Interviewer: The target is a peptidase S9 prolyl oligopeptidase catalytic domain-containing protein from Flavobacterium.

Its sequence is: MASPKNFRTVLNKYLIYSDGLIGHSFGGYETAFIITQTPIFSAAVASGAITDLNSMYHSVSLQLGKPEMWRFQGEQWTMNKPPYEAAEKYNANSPIMHIANITTPVLLWTGKDDKMVDTHQSMEYYLALRRLGKKSIMLFYPEEGHTLVKPANQNDVTQKMLQWFDYFLKEDRSEKWIIDGTK

The starting minibinder is: MERQKELITRLWKRLGFDITFEEKESFFSSSFNREMKRFKVRIYEDGEEVGEATADISEDGMAVFYNTNRYER

Predicted starting complex, target first:
């Protein structure tokens, strides 16, 4: 059950690779939300993703040096009210509240020191998927923030995203980390 | 490239919108190391144009969708 009145927030930036969906940051939020609404993609990658607007509202962006609540009031999220005055709207727009609908395998990754989007946003989503027996893997990159800057990590995540799509889009079942990680 | 348009169209339709693609230009993307074709996307709700966006699509199955804007009415 999507909320179309805020499509600028939900359908604003995403990447489609073959039958796969990819997004980072707000695109990660969009990816995480989209796969709860439709099964049309065979696999997805969501990085630096926001998944729970209730907890995100009360966080502080250490990279921007200000509370996240200012973004919700009219800037990026256009919510106009705090979650304790608009719980239904916050829940409806939070990917984690629709997680039981997901059938799409999703790879999640983040820099472990991400100060723009708390890594708990991705961890909550991952743990919920695994509790429900759904296919997901979570990657953490030590000593990395919101954007990966070390070449070895950039190469590693690129290779793993390609292997993820090879696994689910081309049925190339050779990669141990995916076999072991999805059970 | 038609598969990527189909996927984008199905996504928007699922959320209650129809879209159209208007070809604008071709360019080489250094970020994706491939030729891309840029489309203006028009977004309709109940037959009325309510917004626009941009889609860059390659022949080999990559699409980037961005700059979504809802018109003020």
């Amino acid at each position: 059950m999507a909320s179309p009145k805020n499509f600028r927030t939900v359908l604003n930036k995403y990447l489609i690779y073959s039958d796969g969906l990819i997004g980072h940051s707000f695109g990660g939020y969009e990816t995480a939300f989209i796969i709860t609404q439709t099964p049309i993609f065979s696999a997805a990658v969501a990085s630096g993703a926001i998944t729970d607007l209730n907890s995100m509202y009360h966080s502080v962006s250490l990279q921007l040096g200000k509370p996240e609540m200012w973004r919700f009031q009219g800037e990026q999220w256009t919510m106009n009210k705090p979650p304790y005055e608009a719980a239904e709207k916050y829940n409806a727009n939070s990917p984690i509240m629709h997680i039981a609908n997901i059938t799409t395998p999703v790879l999640l990754w983040t820099g472990k020191d991400d100060k723009m989007v708390d890594t708990h946003q991705s961890m909550e989503y991952y743990l919920a998927l695994r509790r429900l027996g759904k296919k997901s893997i979570m990657l953490f990159y030590p000593e990395e923030g919101h954007t990966l800057v070390k070449p070895a990590n950039q190469n590693d995540v690129t290779q793993k995203m390609l292997q993820w799509f090879d696994y689910f889009l081309k049925e190339d079942r050779s990669e141990k980390w995916i076999i072991d990680g999805t059970k | 490239m038609e598969r990527q348009k189909e996927l984008i169209t199905r996504l928007w339709k699922r959320l209650g919108f129809d879209i159209t693609f208007e070809e604008k230009e071709s360019f080489f993307s250094s970020s994706f190391n491939r030729e891309m074709k840029r489309f203006k996307v028009r977004i309709y709700e109940d037959g009325e144009e309510v917004g626009e966006a941009t889609a860059d699509i390659s022949e080999d199955g990559m699409a980037v969708f961005y700059n979504t804007n809802r018109y003020e009415r």

Designer: All structures and binding effects here are predicted by computation, not measured.

Interviewer: What do the binder mutations Trp12Phe and Phe65Leu do together?

Designer: They are predicted to destabilize the complex. In the parent, meaning the best design so far, Trp12 on helix 1 lies against target Phe7 and Leu11 and hydrogen-bonds to target Tyr14. Binder Phe65, on strand 4, meets that tyrosine through both backbone pairing and packing. The variant has no reliable placement, and neither mutation can be blamed separately.

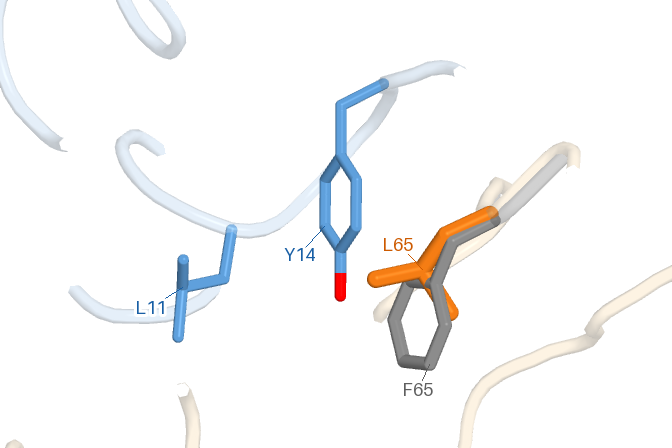
Phe65Leu overlaid on the parent's pose near target Leu11 and Tyr14, with the old side chain gray, the new one orange and target residues blue. The close-ups each come from a single predicted structure, whose polar contacts are dashed; the text counts only contacts that most of the models share.

Interviewer: How about Trp12Met alone?

Designer: It ranks lower, and its binding position is uncertain. Methionine is hydrophobic, but it lacks the broad ring that meets target Phe7 and Leu11, and the ring NH that can bond to target Tyr14. Either loss could matter.

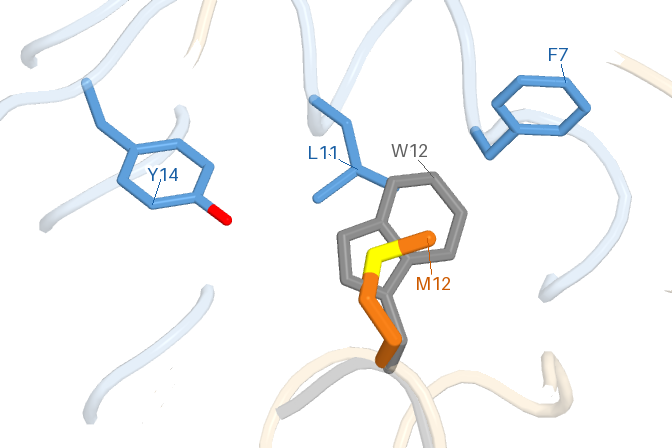
Trp12Met beside target Phe7, Leu11 and Tyr14.

Interviewer: What happens with Ala63Lys?

Designer: That is expected to hurt. Binder Ala63, on strand 4, pairs its backbone with target Ile16. Lysine could make the same bond in principle, so its length or charge may be the difficulty, though there is no dependable pose to check.

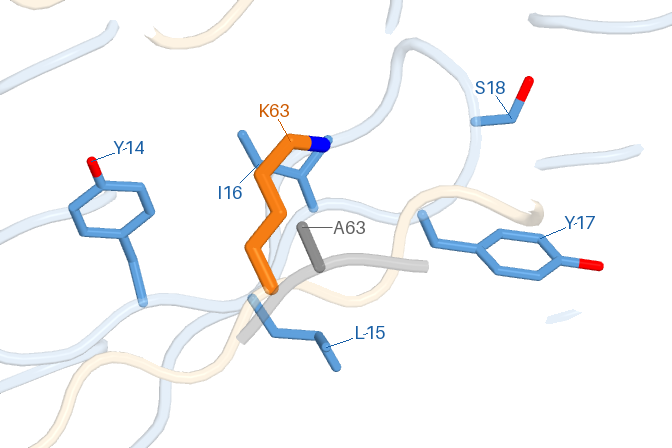
Ala63Lys overlaid on the parent's pose, with target Tyr14 through Ser18.

Interviewer: And Phe65His with Arg70Phe?

Designer: The pair is predicted to be neutral, so the parent stays. Binder His65 keeps the backbone pairing and packing with target Tyr14 and adds a hydrogen bond to it. In the binder's loop, position 70 trades target Phe7 for Arg8, while binder Trp12, Phe17 and Ile43 also lose touch with Phe7. The gains and losses may cancel.

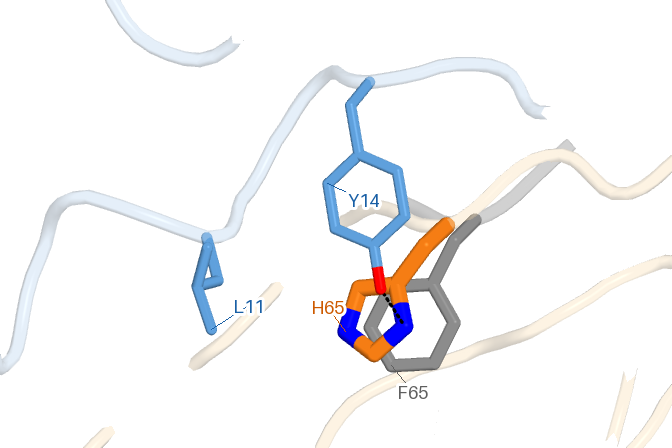
Phe65His beside target Leu11 and Tyr14.

Interviewer: How does Trp12Phe fare alongside Thr68Leu?

Designer: This step is predicted to be deleterious. Binder Thr68, in the loop after strand 4, touches target Phe7 and Asn12 and hydrogen-bonds with Asn12 and the backbone of target Leu11. Both mutations remove a side-chain hydrogen-bonding group, but their effects can't be separated, and no clear binding mode emerges.

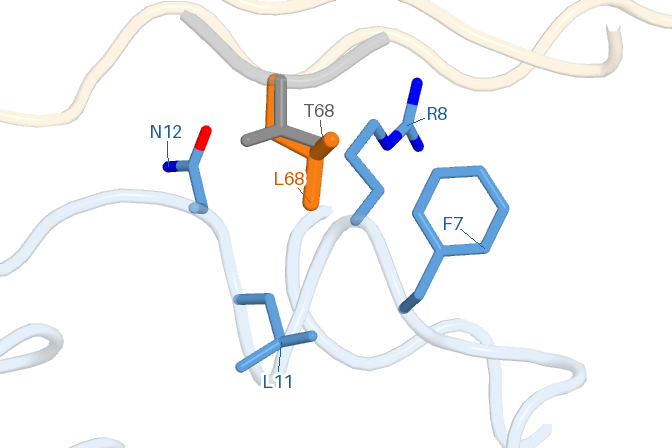
Thr68Leu overlaid on the parent's pose, with target Phe7, Arg8, Leu11 and Asn12.

Interviewer: What about Ala63Trp with Thr68Ser?

Designer: The combination ranks below the parent and can't be placed reliably. Serine keeps threonine's hydroxyl but loses a methyl that may help packing near target Phe7. Tryptophan might crowd the strand pairing at target Ile16. Either or both could be responsible.

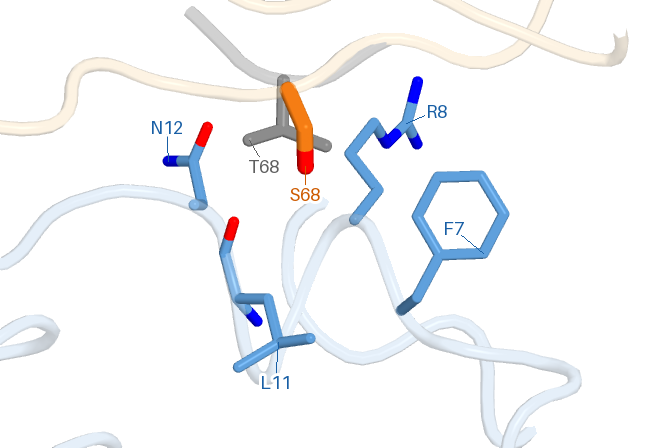
Thr68Ser overlaid on the parent's pose, with target Phe7, Arg8, Leu11 and Asn12.

Interviewer: Where does Ala63Glu land?

Designer: It ranks lower, with no trustworthy pose. Since both charges fare poorly here, as does the variant containing tryptophan, I infer that the pairing with target Ile16 prefers a small side chain.

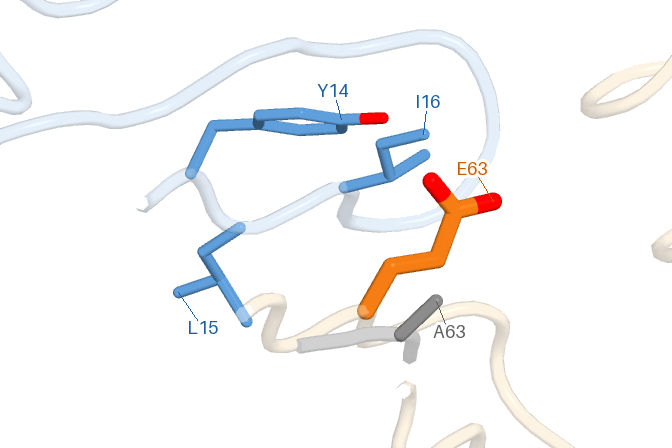
Ala63Glu overlaid on the parent's pose, with target Tyr14, Leu15 and Ile16.

Interviewer: What does Thr68Glu do?

Designer: It is predicted to destabilize the complex, leaving the new contacts unresolved. Threonine's hydroxyl can donate a hydrogen bond to the backbone of target Leu11. Charged glutamate cannot, and its longer side chain probably fits poorly beside target Phe7.

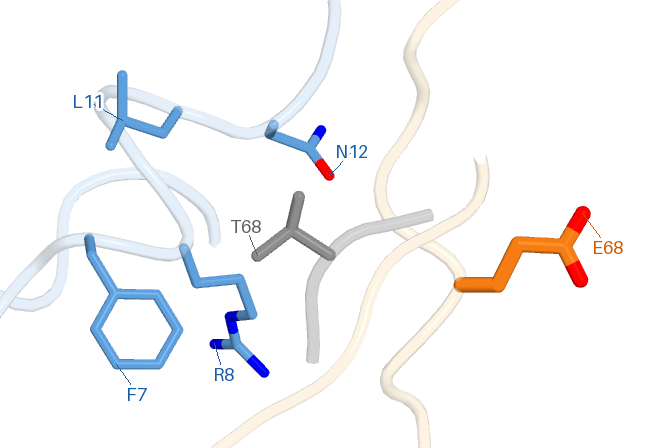
Thr68Glu overlaid on the parent's pose, with target Phe7, Arg8, Leu11 and Asn12.

Interviewer: And Tyr66Phe?

Designer: Removing that hydroxyl is expected to hurt. Binder Tyr66, on strand 4, only grazes target Asn12, yet the variant has no convincing placement. The contacts don't explain this result.

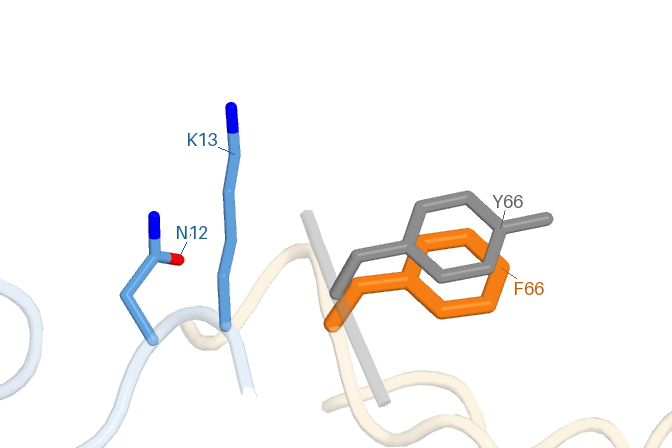
Tyr66Phe beside target Asn12 and Lys13.

Interviewer: How does Arg70Ile compare?

Designer: It ranks about level, so the starting design remains the parent. Isoleucine meets target Val10, where arginine meets target Phe7, and binder Trp12, Phe17 and Ile43 again lose their Phe7 contacts. The new hydrophobic contact may compensate.

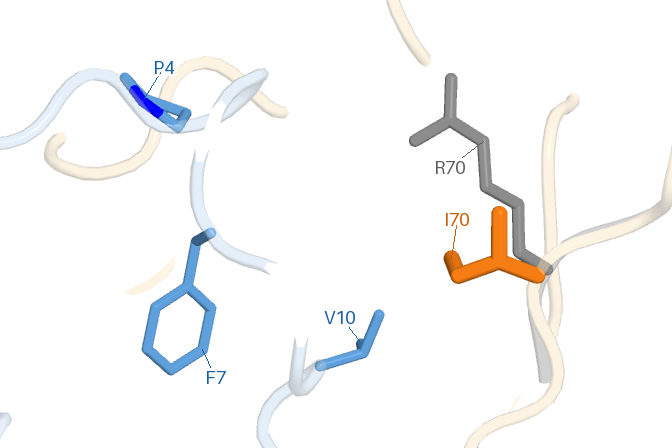
Arg70Ile with target Pro4, Phe7 and Val10.

Interviewer: What comes of Arg10Lys with Phe65Ala?

Designer: Together they are predicted to be beneficial, and both enter the parent. On binder helix 1, Lys10 rests against target Ile40 as arginine does. Binder Ala65 keeps the backbone bond and packing with target Tyr14, so a ring seems unnecessary there. The unchanged partners don't explain the gain, and neither mutation can take sole credit.

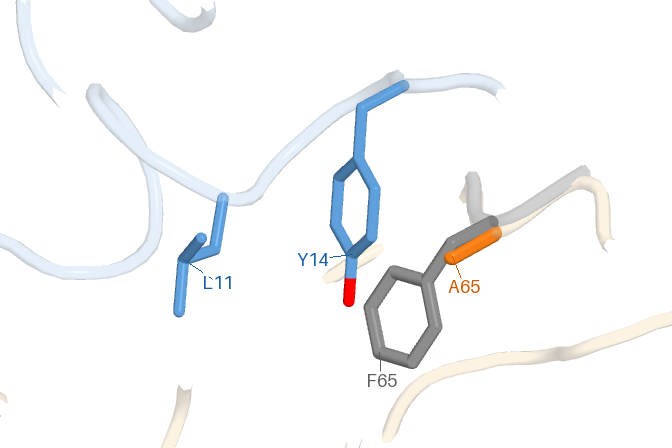
Phe65Ala beside target Leu11 and Tyr14.

Interviewer: What about Leu11Ser in the binder?

Designer: It is predicted to be strongly deleterious. This helix 1 leucine nestles among target Leu11, Tyr14 and Ile34. Small, polar serine would probably leave that hydrophobic patch unfilled, and the variant finds no well-defined position.

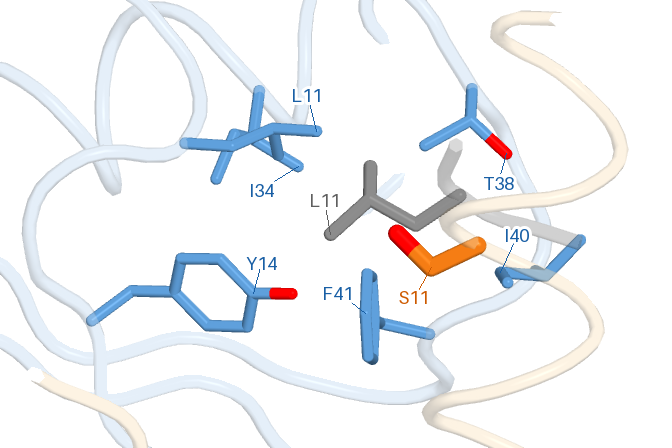
Leu11Ser among target Leu11, Tyr14, Ile34, Thr38, Ile40 and Phe41.

Interviewer: And Arg14Ala?

Designer: That is expected to help, and it is carried forward. In the current parent, Arg14 on helix 1 simply leans on target Thr38. Alanine keeps that contact, and neighboring binder Leu15 gains one with target Gln37. Removing a long, flexible side chain may let the helix settle better, and alanine suits helices well.

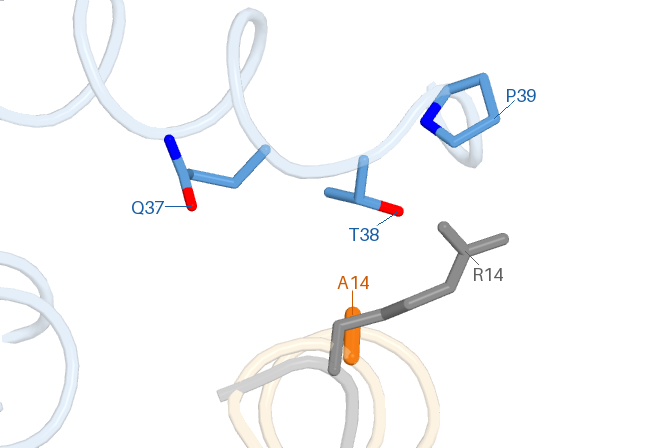
Arg14Ala beside target Gln37, Thr38 and Pro39.

Interviewer: How does Trp12Leu fare?

Designer: It ranks far lower, with no credible binding mode. In this parent, Trp12 contacts target Phe7 and Leu11 without the hydrogen bond to target Tyr14. That suggests the large aromatic surface matters in itself, which fits the poorer results of the methionine and phenylalanine variants too.

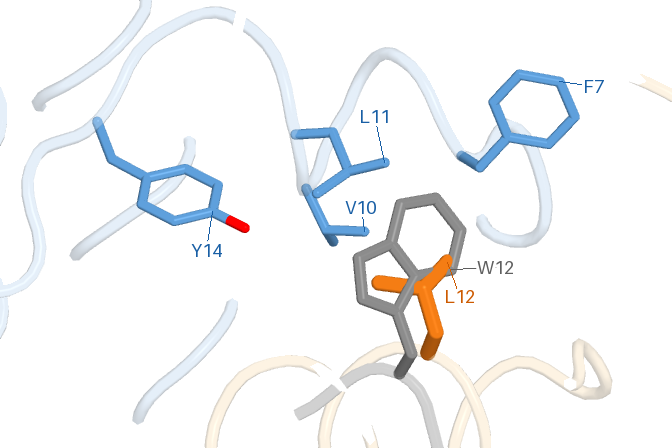
Trp12Leu with target Phe7, Val10, Leu11 and Tyr14.

Interviewer: What does the binder's Leu15Phe do?

Designer: It is predicted to stabilize the complex and joins the parent. Leucine at this helix 1 position touches target Leu11 and Gln37. Phenylalanine keeps those and reaches target Pro4, Val10, Phe33 and Ile34, apparently filling a mostly hydrophobic hollow.

Elsewhere, binder Trp12 regains its hydrogen bond to target Tyr14, and binder Thr68 gains one to the backbone of target Asn12. Binder Val64, Asn67 and Thr68 give up contacts with target Leu15, Asn12 and Arg8, respectively.

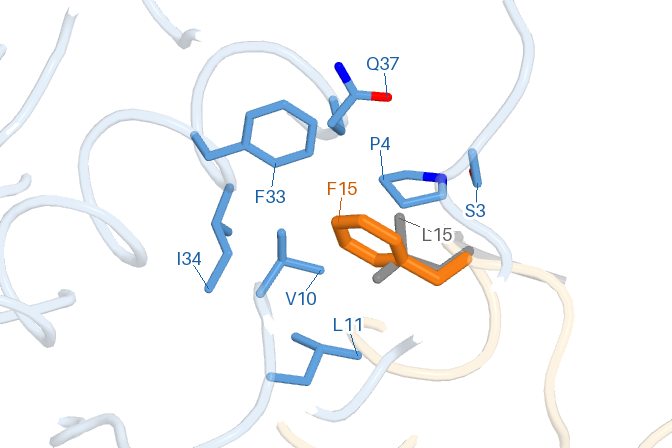
Leu15Phe among target Pro4, Val10, Leu11, Phe33, Ile34 and Gln37.

Interviewer: And the binder's Leu11Asp?

Designer: That is expected to hurt badly. The leucine now sits against target Leu11, Tyr14, Ile34 and Phe41. The variant's placement is uncertain, but burying a carboxylate there would probably be costly. As with serine, a short polar group seems a poor substitute for hydrophobic bulk.

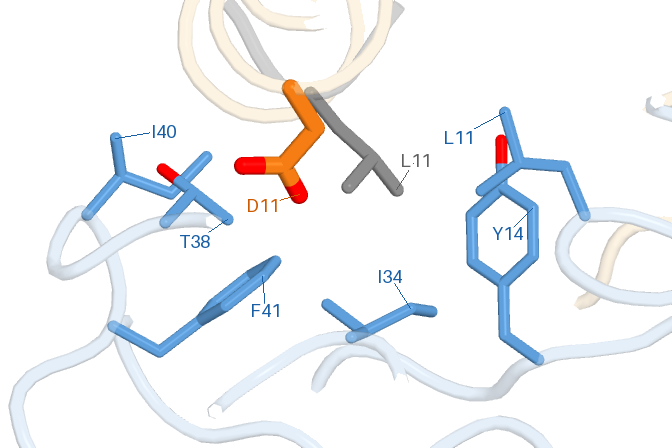
Leu11Asp overlaid on the parent's pose, with target Leu11, Tyr14, Ile34, Thr38, Ile40 and Phe41.

Interviewer: Where does Phe15Trp land?

Designer: It ranks lower, so phenylalanine stays. Tryptophan retains target Val10, Leu11, Phe33, Ile34 and Gln37 but loses Pro4. The hollow may match phenylalanine's shape, with leucine underfilling it and tryptophan fitting awkwardly.

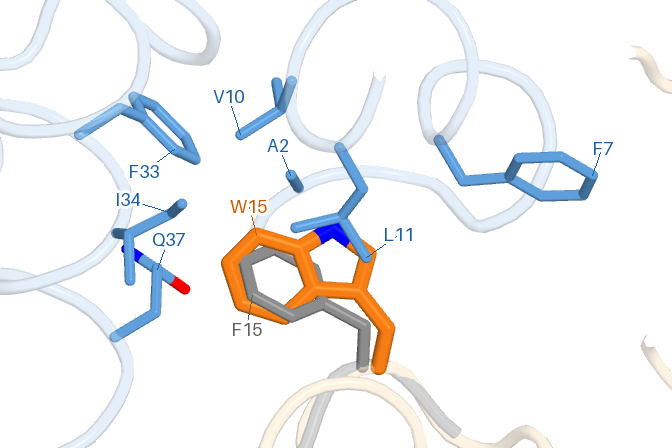
Phe15Trp among target Phe7, Val10, Leu11, Phe33, Ile34 and Gln37.

Interviewer: What happens with Ala65Val?

Designer: It is predicted to be neutral and isn't adopted. Valine preserves the backbone bond and packing with target Tyr14, as phenylalanine, histidine and alanine do. Strand pairing probably matters more here than side-chain bulk.

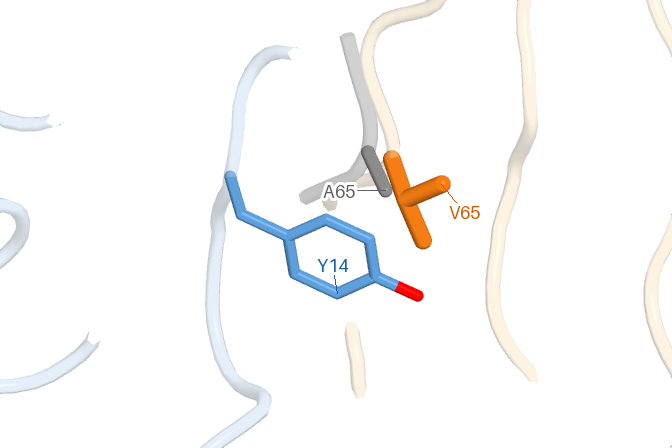
Ala65Val beside target Tyr14.

Interviewer: Which design ranks highest overall?

Designer: The one carrying Arg10Lys, Arg14Ala, Leu15Phe and Phe65Ala. It ranks far above the start, and its interface is predicted with confidence.

Its sequence is: MERQKELITKLWKAFGFDITFEEKESFFSSSFNREMKRFKVRIYEDGEEVGEATADISEDGMAVAYNTNRYER

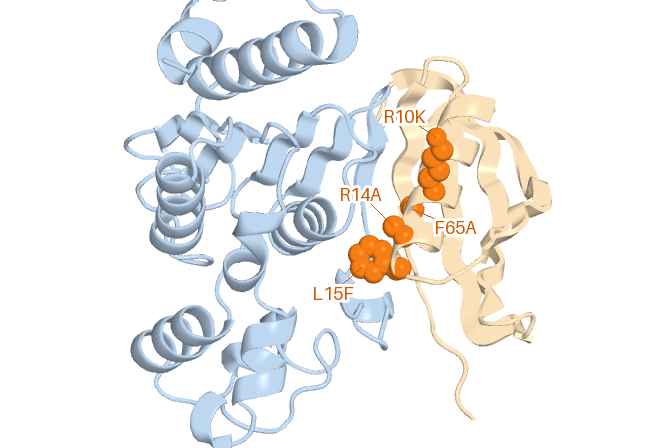
The whole final complex, with the target pale blue, the binder pale orange and side chains that differ from the start as orange spheres.

Interviewer: So what does this target want from a binder?

Designer: The predictions favor a hydrophobic helix face beside a paired strand. On the binder's helix, that means leucine at 11 against target Tyr14 and Ile34, tryptophan at 12 against target Phe7 and Leu11, and phenylalanine at 15 reaching target Pro4 and Phe33. Alanine is favored over arginine at 14. Binder Arg3 also forms a modelled salt bridge with target Asp19, though no step tests it.

On the strand, binder positions 61, 63 and 65 pair with the backbones of target Ser18, Ile16 and Tyr14. Alanine suits 63, and alanine or valine serves at 65. Beyond those, the predictions favor keeping binder Tyr66 and Thr68, while position 70 tolerates some change.

They disfavor short polar residues at binder position 11, smaller replacements for Trp12, tryptophan at 15, charged side chains at 63 and glutamate at 68.